The target is the rhodanese domain of tRNA 2-selenouridine synthase from Shewanella baltica.

Target sequence: FLNQHPIMDVRAPIEFTRGAFPNSTNLPLMLDSEREKVGTCYKQSGQQAAIALGHSLVNGPIKQQRIEAWTSYVKANPNAYLYCFRGGLRSQLTQQWLKEAGVEVPYIQGGYKAMRQYLIGVIE

Starting antibody Fv, numbered sequentially along each chain: VH: EVQLVQSGAEVKKPGESLKISCKGSGYNFNYLPIGWVRQMPGKGLEWMGVIIIFYSLIRYSPSFQGQVTISADKSISTAYLQWSSLKASDTAMYYCARILGHYFNYPGDDGDHVWGKGTTVTVSS VL: QSVLTQPPSASGTPGQRVTISCSGSSSNIGANGVYWYQQLPGTAPKLFIYRNNNRPSGVPDRFSGSKSGTSASLAISGLRSEDEADYYCAAYDSSGTSEVFGTGTKVTVL

In silico complex, binder last:
């Protein structure tokens, strides 16, 4: 699966550098500084405030540019999947924005964590 | 301090190639787009295209598609604008601009477009 | 290629208010925020207004911007001789990858 499918990794660049699936390309929903600010906001003010900050950081032309990059990747790689660490909000939001742009992309349930754990189990 | 430093003025003949540069400093070069703008003598500003560096996305204005090449070298924080064969009509001032930070919805966002001082390109027989 | 329409010139005497219109479409001004640039002769453009009505640090508060629908306006109150320049509006199109510039307005202080 991993070596035969192009994969869009929407995690922050630092997460991708720490470990990524083979055949994956990092096209982040949030860059490192944005993810750090949202994470700090979550700790200080809770999830709802963090979601609001995320939308204020990634909106307008910034959001449009990321969607353009994602749709360009999927057009070049029509069998692509996307993932984040756990298959949570980042994967869901990316998939939603792509769908609003007329592009359907499945995401990997459980994300990088679940896929990595499956592969470790197979090797054993 | 955020700066964009452009390469020096160029005097060329029609048919020659040219590659001009725009070096960014004082910020994370790879995270923000670099746009290119032409200004012909006595005329207004014209958008040529953009490179979204981290995402390796390049987009051109329809007027410039196929006329120039936009590129970047992440390792030296430098963007480029390149012609394979210059025309006299390419005589102009060329600006690079770091476009668009975050919207000013959170503290510390500079939001500013930062412009280079321009590179004058003169193409004459 | 779309372009934002501005009057080619505007003028006033010192102390007067000058306004510059900028007309676009749903795919640019209607989709994204409006930017205004001042360009003095022989220099690079300088950002005076971003995202419709915000001023960068160092820009006098006599400069103000507004947007309504697919149109925008720059106002210069208390006009001074140093305000004599070319002014351009701009907006990203709905792709976020093309910045559409206005045709430019030369402001003359009489």
């Amino acid at each position: 699966f991993l070596n035969q499918h192009p994969i869009m990794d929407v995690r922050a660049p630092i997460e991708f550098t720490r470990g990524a699936f083979p055949n994956s390309t990092n096209l982040p929903l949030m860059l490192d500084s944005e993810r750090e600010k949202v994470g700090t906001c979550y700790k200080q003010s809770g999830q709802q405030a963090a979601i609001a900050l995320g939308h204020s950081l990634v909106n307008g032309p910034i959001k449009q540019q990321r969607i353009e990059a994602w749709t360009s990747y999927v057009k070049a790689n029509p069998n692509a999947y996307l993932y984040c660490f756990r298959g949570g909000l980042r994967s869901q939001l990316t998939q939603q924005w792509l769908k609003e742009a007329g592009v359907e992309v499945p995401y990997i349930q459980g994300g990088y964590k679940a896929m990595r754990q499956y592969l470790i189990g197979v090797i054993e | 301090e955020v700066q964009l430093v452009q390469s020096g003025a160029e005097v060329k003949k029609p048919g020659e190639s040219l590659k001009i540069s725009c070096k960014g400093s004082g910020y994370n070069f790879n995270y923000l787009p670099i746009g290119w703008v032409r200004q012909m003598p006595g005329k207004g500003l014209e958008w040529m295209g953009v490179i979204i560096i981290f995402y390796s996305l390049i987009r051109y204005s329809p007027s410039f598609q196929g006329q120039v090449t936009i590129s970047a070298d992440k390792s030296i924080s430098t963007a480029y604008l390149q012609w394979s064969s210059l025309k006299a009509s390419d005589t102009a001032m060329y600006y690079c601009a770091r476009i668009l930070g975050h919207y000013f919805n959170y503290p510390g966002d500079d939001g500013d477009h930062v412009w280079g001082k321009g590179t004058t390109v003169t193409v004459s027989s | 290629q779309s372009v934002l329409t501005q009057p080619p010139s505007a003028s006033g005497t010192p102390g007067q208010r000058v306004t510059i219109s900028c007309s676009g479409s749903s795919s640019n001004i209607g989709a994204n925020g409006v930017y205004w640039y001042q360009q003095l002769p022989g220099t690079a453009p300088k950002l005076f207004i971003y995202r419709n009505n915000n001023r960068p640090s160092g820009v006098p508060d006599r400069f103000s911007g507004s947007k309504s629908g697919t149109s925008a306006s720059l106002a210069i109150s208390g006009l001074r001789s140093e305000d004599e320049a070319d002014y351009y509006c701009a907006a990203y199109d709905s792709s976020g990858t093309s910045e559409v510039f206005g045709t430019g307005t030369k402001v003359t202080v009489l």

Every structure and every effect on binding described here was predicted by computer, not measured.

## Step 1: Light Gly96Thr

As far as predicted binding went, light Gly96Thr was severely detrimental. In the parent (the best design so far), the backbone of Gly96 hydrogen-bonded to target Gln64 and Gln65. With threonine there, the antibody could not be placed reliably on the target. A branched side chain may have crowded this close approach or disfavored a backbone shape that glycine adopts easily.

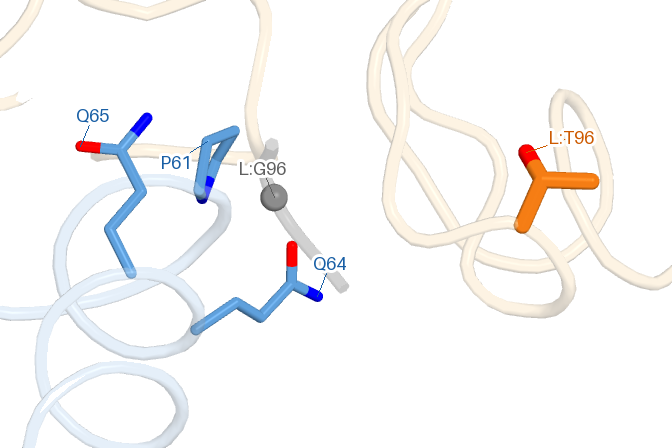
Light Gly96Thr overlaid on the parent's pose, with the old residue in gray, the new in orange, and target Pro61, Gln64 and Gln65 in blue. Only one of the repeated predictions is pictured each time, with dashes for its possible hydrogen bonds; the text counts only contacts that most of the models share.

## Step 2: Heavy Tyr31Lys and Pro33Gln, light Asn32Asp

After heavy Tyr31Lys, heavy Pro33Gln and light Asn32Asp, predicted affinity stood far below the parent's. Heavy Tyr31 had rested against target Pro13 and Leu31 and hydrogen-bonded to target Asp32, while heavy Pro33 grazed target Gln65. Light Asn32 had lain against target Pro61 and hydrogen-bonded to Gln64. The variant had no dependable binding geometry. Losing the ring or the amide could have mattered, but the blame could not be divided.

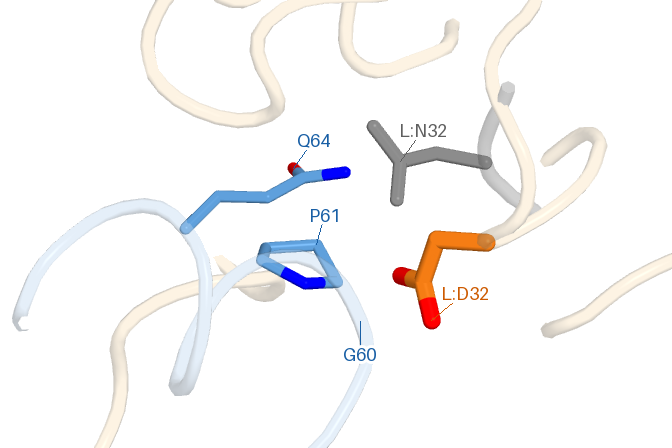
Light Asn32Asp overlaid on the parent's pose, near target Gly60, Pro61 and Gln64.

## Step 3: Heavy Ile52Lys, light Ala31Val and Tyr92Asp

Here was the call for heavy Ile52Lys with light Ala31Val and Tyr92Asp: computed binding was sharply down. Heavy Ile52 had leaned on target Gln65 and light Tyr92 on target Pro61, with light Ala31 just reaching target Gln64. No convincing complex emerged afterward. Putting charges in place of packing side chains was a plausible cause, though none of these substitutions was tested alone.

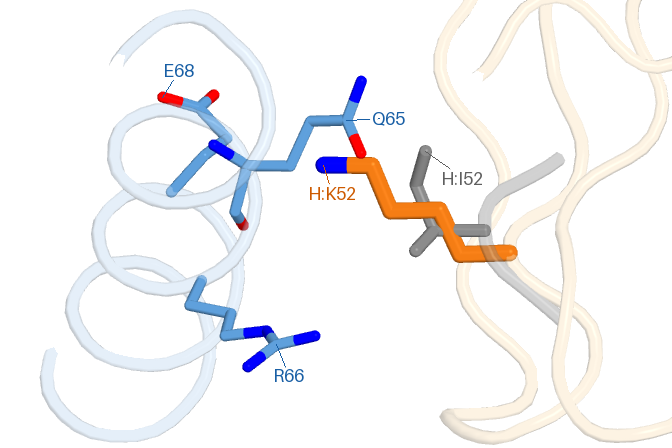
Heavy Ile52Lys overlaid on the parent's pose, near target Gln65, Arg66 and Glu68.

## Step 4: Light Ser94Asp

The antibody was modified by light Ser94Asp, and its predicted affinity fell steeply. Ser94 had only brushed target Gln64, yet aspartate left the whole binding arrangement uncertain. So marginal a contact did not explain so large a loss.

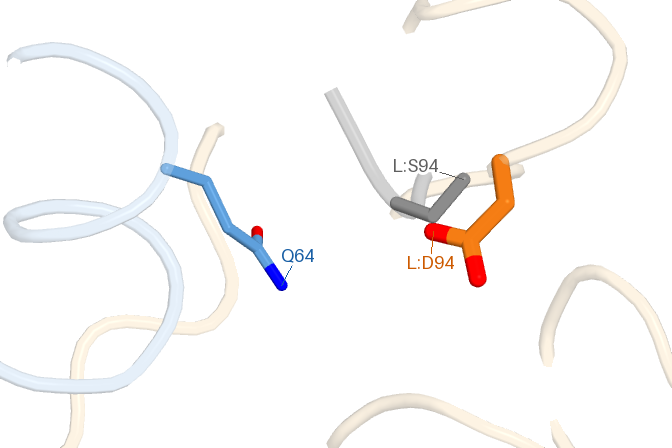
Light Ser94Asp overlaid on the parent's pose, beside target Gln64.

## Step 5: Heavy Ile52Leu, Tyr103Phe and Tyr106Phe

For modelled binding, the combination of heavy Ile52Leu, Tyr103Phe and Tyr106Phe was beneficial. Leu52 sat against target Gln65, as isoleucine had, and position 103 made no consistent target contact with either ring. Tyr106 had touched target Lys37, whereas Phe106 reached target Leu57 as well.

A ring without a hydroxyl may have suited the nonpolar surface offered by leucine and the stem of lysine, but this step alone could not assign the credit. All three substitutions were carried forward in the new parent.

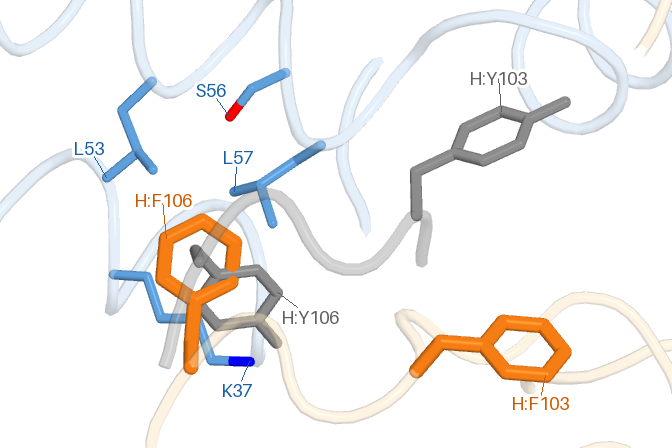
Heavy Tyr106Phe and Tyr103Phe, with the old antibody overlaid on the new pose, and target Lys37, Leu53, Ser56 and Leu57.

## Step 6: Heavy Pro33Ala

Expected affinity after heavy Pro33Ala stood below the parent's. Proline's faint contact with target Gln65 gave way to no lasting contact for alanine, and heavy Leu100 also lost its packing against that glutamine. The rigid proline may have helped hold nearby residues in position. It was retained.

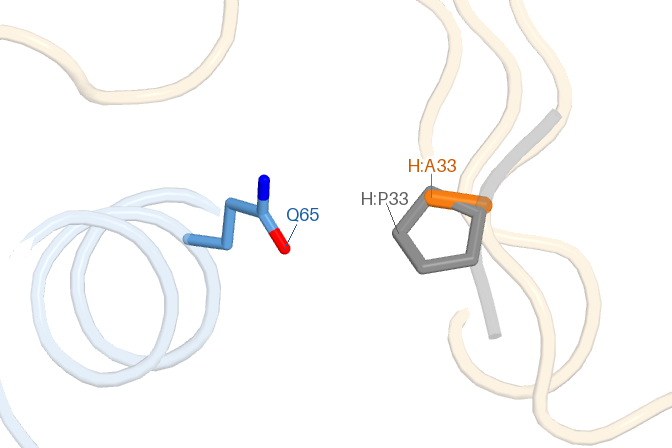
Heavy Pro33Ala beside target Gln65.

## Step 7: Light Ser94Tyr

The prediction for light Ser94Tyr was that binding was far down. Serine had sat at the very edge of target Gln64, and the tyrosine variant found no well-defined placement. Since both an acid and an aromatic ring had fared badly here, the position may have needed a small residue for the sake of space or loop shape.

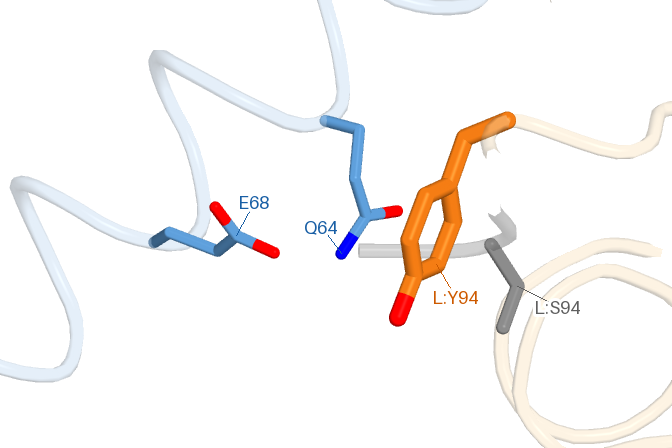
Light Ser94Tyr near target Gln64 and Glu68.

## Step 8: Heavy Phe54Tyr

With heavy Phe54Tyr, the antibody's predicted affinity rose. In the parent, Phe54 nestled against target Pro13, Asn26 and Pro28. Tyrosine kept all of that packing and added a hydrogen bond to Asn26.

The likely reason for the gain was that this patch was mixed in character: its prolines offered flat, nonpolar faces to a ring, while its asparagine offered a partner for a hydroxyl. The Tyr54 variant became the parent.

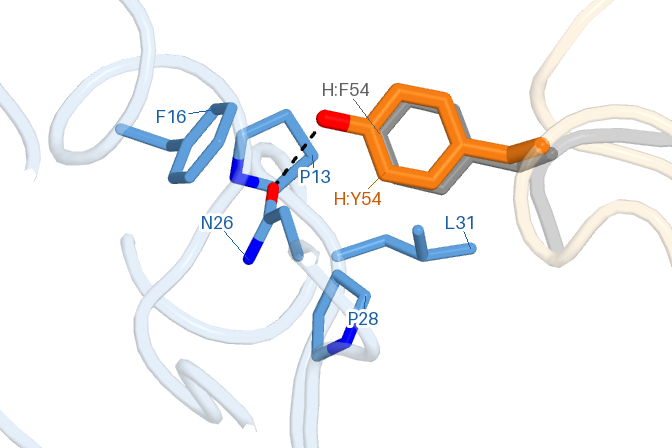
Heavy Phe54Tyr among target Pro13, Phe16, Asn26, Pro28 and Leu31.

## Step 9: Heavy Tyr55Leu

In terms of computed binding, heavy Tyr55Leu was highly detrimental. Tyr55 had fitted against target Leu27, Pro28, Arg66 and Ala69, hydrogen-bonding to Arg66 and to the backbone of Pro28. The leucine variant yielded no trustworthy complex. Leucine is hydrophobic but lacks tyrosine's reach, flat face and hydroxyl, which suggested that a greasy side chain alone was not enough.

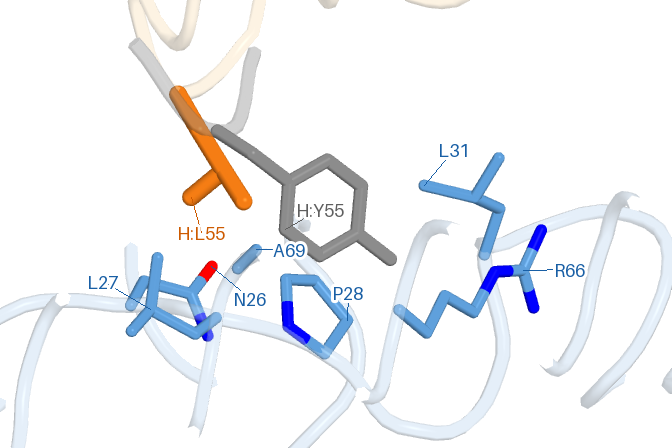
Heavy Tyr55Leu overlaid on the parent's pose, among target Asn26, Leu27, Pro28, Leu31, Arg66 and Ala69.

## Step 10: Heavy Tyr55Glu

After heavy Tyr55Glu, modelled affinity stood far beneath that of the parent. Glutamate could in principle have paired with target Arg66, but tyrosine's packing and hydrogen bonds gave way to no reliable arrangement. A carboxylate was probably a poor match for target Leu27 and Ala69, and it could not donate a hydrogen bond to the backbone carbonyl of Pro28.

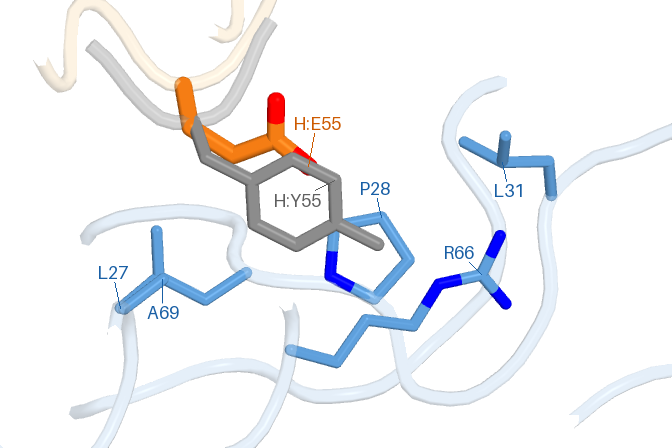
Heavy Tyr55Glu overlaid on the parent's pose, among target Leu27, Pro28, Leu31, Arg66 and Ala69.

## Step 11: Heavy Leu52Ile

Here was the call for heavy Leu52Ile, a return to the starting residue: predicted binding was down. Both isomers packed against target Gln65, so the differences lay elsewhere. Heavy Tyr31 lost its hydrogen bond to target Asp32, and heavy Leu100 lost its packing against target Ile62 and Gln65. Light Ser94 gained a backbone hydrogen bond to target Gln64, apparently too little to compensate.

This reversal isolated one substitution from step 5 and showed that leucine contributed, at least in this parent. Isoleucine branches closer to the backbone and may have nudged its neighbors out of place. Leu52 stayed.

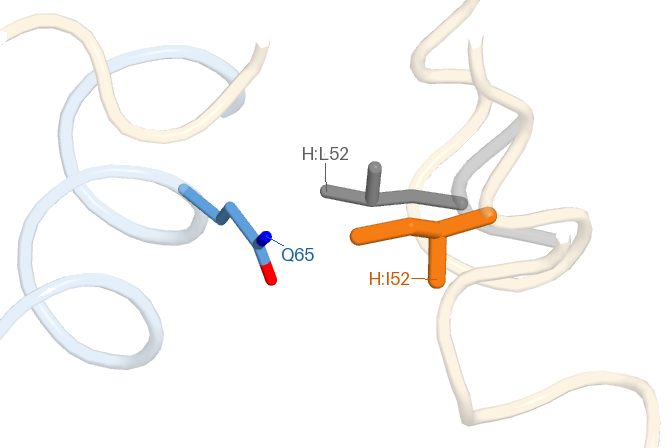
Heavy Leu52Ile beside target Gln65.

## Step 12: Heavy Tyr54Leu

The antibody received heavy Tyr54Leu, and its expected affinity dropped a long way. Tyr54 had covered target Pro13, Asn26 and Pro28 and hydrogen-bonded to Asn26, whereas leucine gave no clear mode of binding. Phenylalanine had served here without that hydrogen bond, so the missing aromatic ring was probably the larger problem.

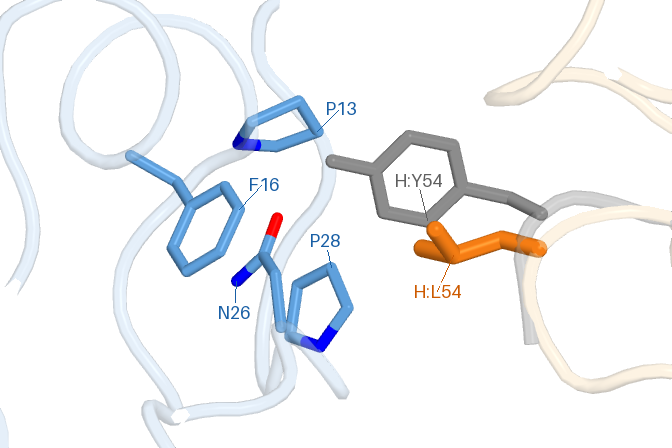
Heavy Tyr54Leu near target Pro13, Phe16, Asn26 and Pro28.

## Step 13: Heavy Tyr55Arg

As for binding the target, heavy Tyr55Arg was predicted to be strongly detrimental. Tyrosine's fit among target Leu27, Pro28, Arg66 and Ala69 had no credible counterpart in the variant, whose placement was uncertain. Arginine is long and can donate hydrogen bonds, but it would have brought a positive charge near target Arg66. Together with leucine and glutamate, it pointed to a need for tyrosine's particular shape and chemistry.

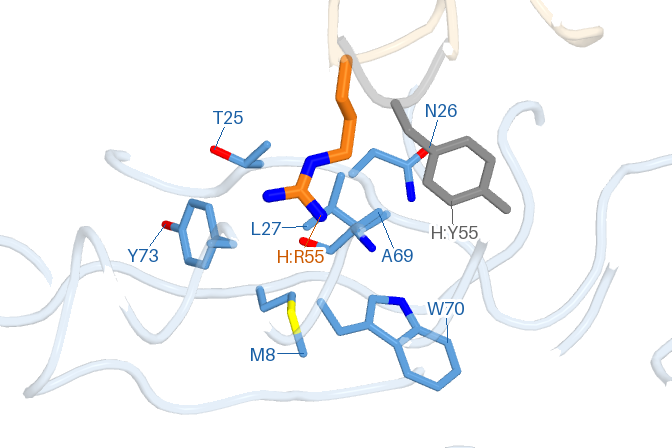
Heavy Tyr55Arg overlaid on the parent's pose, near target Met8, Thr25, Asn26, Leu27, Ala69, Trp70 and Tyr73.

## Step 14: Light Gly96Trp

Computed affinity after light Gly96Trp stood far below the parent's. The backbone hydrogen bonds to target Gln64 and Gln65 disappeared, and tryptophan formed no stable contact in exchange. The damage extended to the other chain: heavy Leu100 no longer packed against target Pro61 and Gln65, nor heavy His102 against target Glu34. As with threonine, adding a side chain seemed to prevent the close approach that glycine allowed.

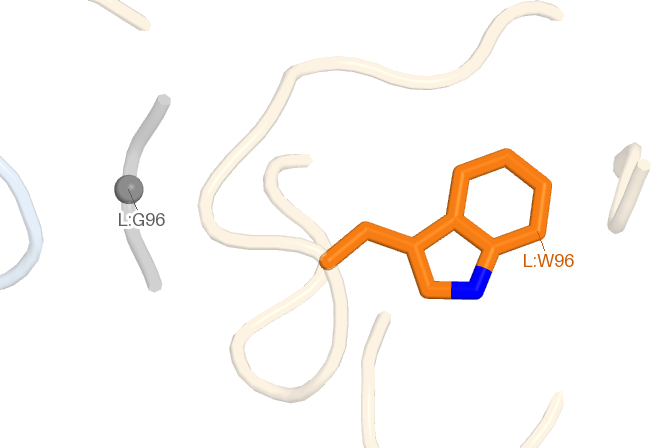
Light Gly96Trp, with the old antibody overlaid on the new pose and no target residue close enough to be drawn.

## Step 15: Heavy Tyr31Arg

The call for heavy Tyr31Arg was that modelled binding was down by a wide margin. Tyr31 had lain against target Pro13 and Leu31 while hydrogen-bonding to target Asp32. Arginine might have formed a salt bridge with that aspartate, but no persuasive complex resulted. The ring's nonpolar packing was likely worth more than a complementary charge, a reading also consistent with the lysine in step 2.

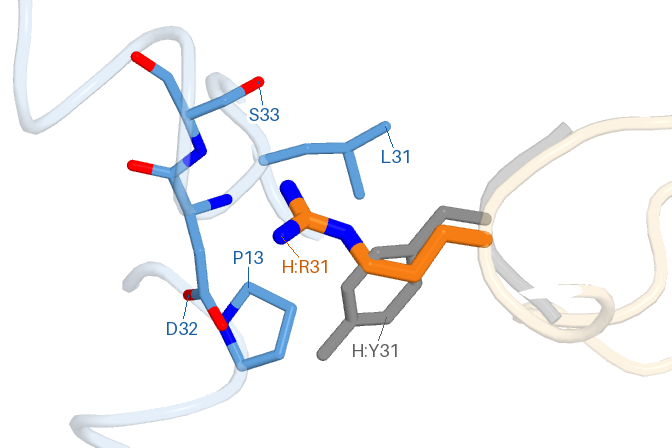
Heavy Tyr31Arg overlaid on the parent's pose, near target Pro13, Leu31, Asp32 and Ser33.

## The final design

The best design was the one made in step 8, carrying heavy Ile52Leu, Phe54Tyr, Tyr103Phe and Tyr106Phe with an unchanged light chain. Its predicted binding was far better than the starting antibody's, and its interface was modelled with confidence.

Final sequence: VH: EVQLVQSGAEVKKPGESLKISCKGSGYNFNYLPIGWVRQMPGKGLEWMGVILIYYSLIRYSPSFQGQVTISADKSISTAYLQWSSLKASDTAMYYCARILGHFFNFPGDDGDHVWGKGTTVTVSS VL: QSVLTQPPSASGTPGQRVTISCSGSSSNIGANGVYWYQQLPGTAPKLFIYRNNNRPSGVPDRFSGSKSGTSASLAISGLRSEDEADYYCAAYDSSGTSEVFGTGTKVTVL

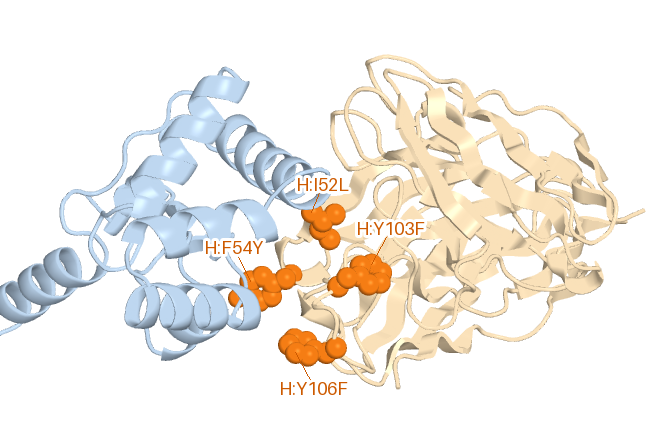
The whole final complex, with the target in pale blue, the antibody in pale orange and the side chains that differ from the start as orange spheres.

## What this target wants

The predictions favored tyrosines at heavy 31, 54 and 55, each combining ring packing with hydrogen bonding. The rings covered a surface built around target Pro13, Leu27, Pro28 and Leu31, and found polar partners in target Asp32, Asn26, Arg66 and the Pro28 backbone.

Along the target helix bearing Pro61, Gln64 and Gln65, shape appeared to matter most. The models preferred leucine to isoleucine at heavy 52, and favored keeping proline at heavy 33, serine at light 94 and glycine at light 96. Heavy Leu100, light Asn32 and light Tyr92 supplied further contacts on this helix.

Other contacts were present in the final model but never tested by substitution. Heavy Arg59 formed a salt bridge with target Glu68, which heavy Leu57 and light Thr97 also touched, and heavy His102 hydrogen-bonded to target Glu34. Target Lys37 and Leu57 were met by a phenylalanine, in this model heavy Phe104 rather than Phe106.

The predictions argued against trading the interface tyrosines for aliphatic or charged residues, even with an opposite charge nearby, and against enlarging light 94 or 96. They favored conservative substitutions that kept the existing packing while refining a side chain's shape or adding a well-placed hydrogen bond.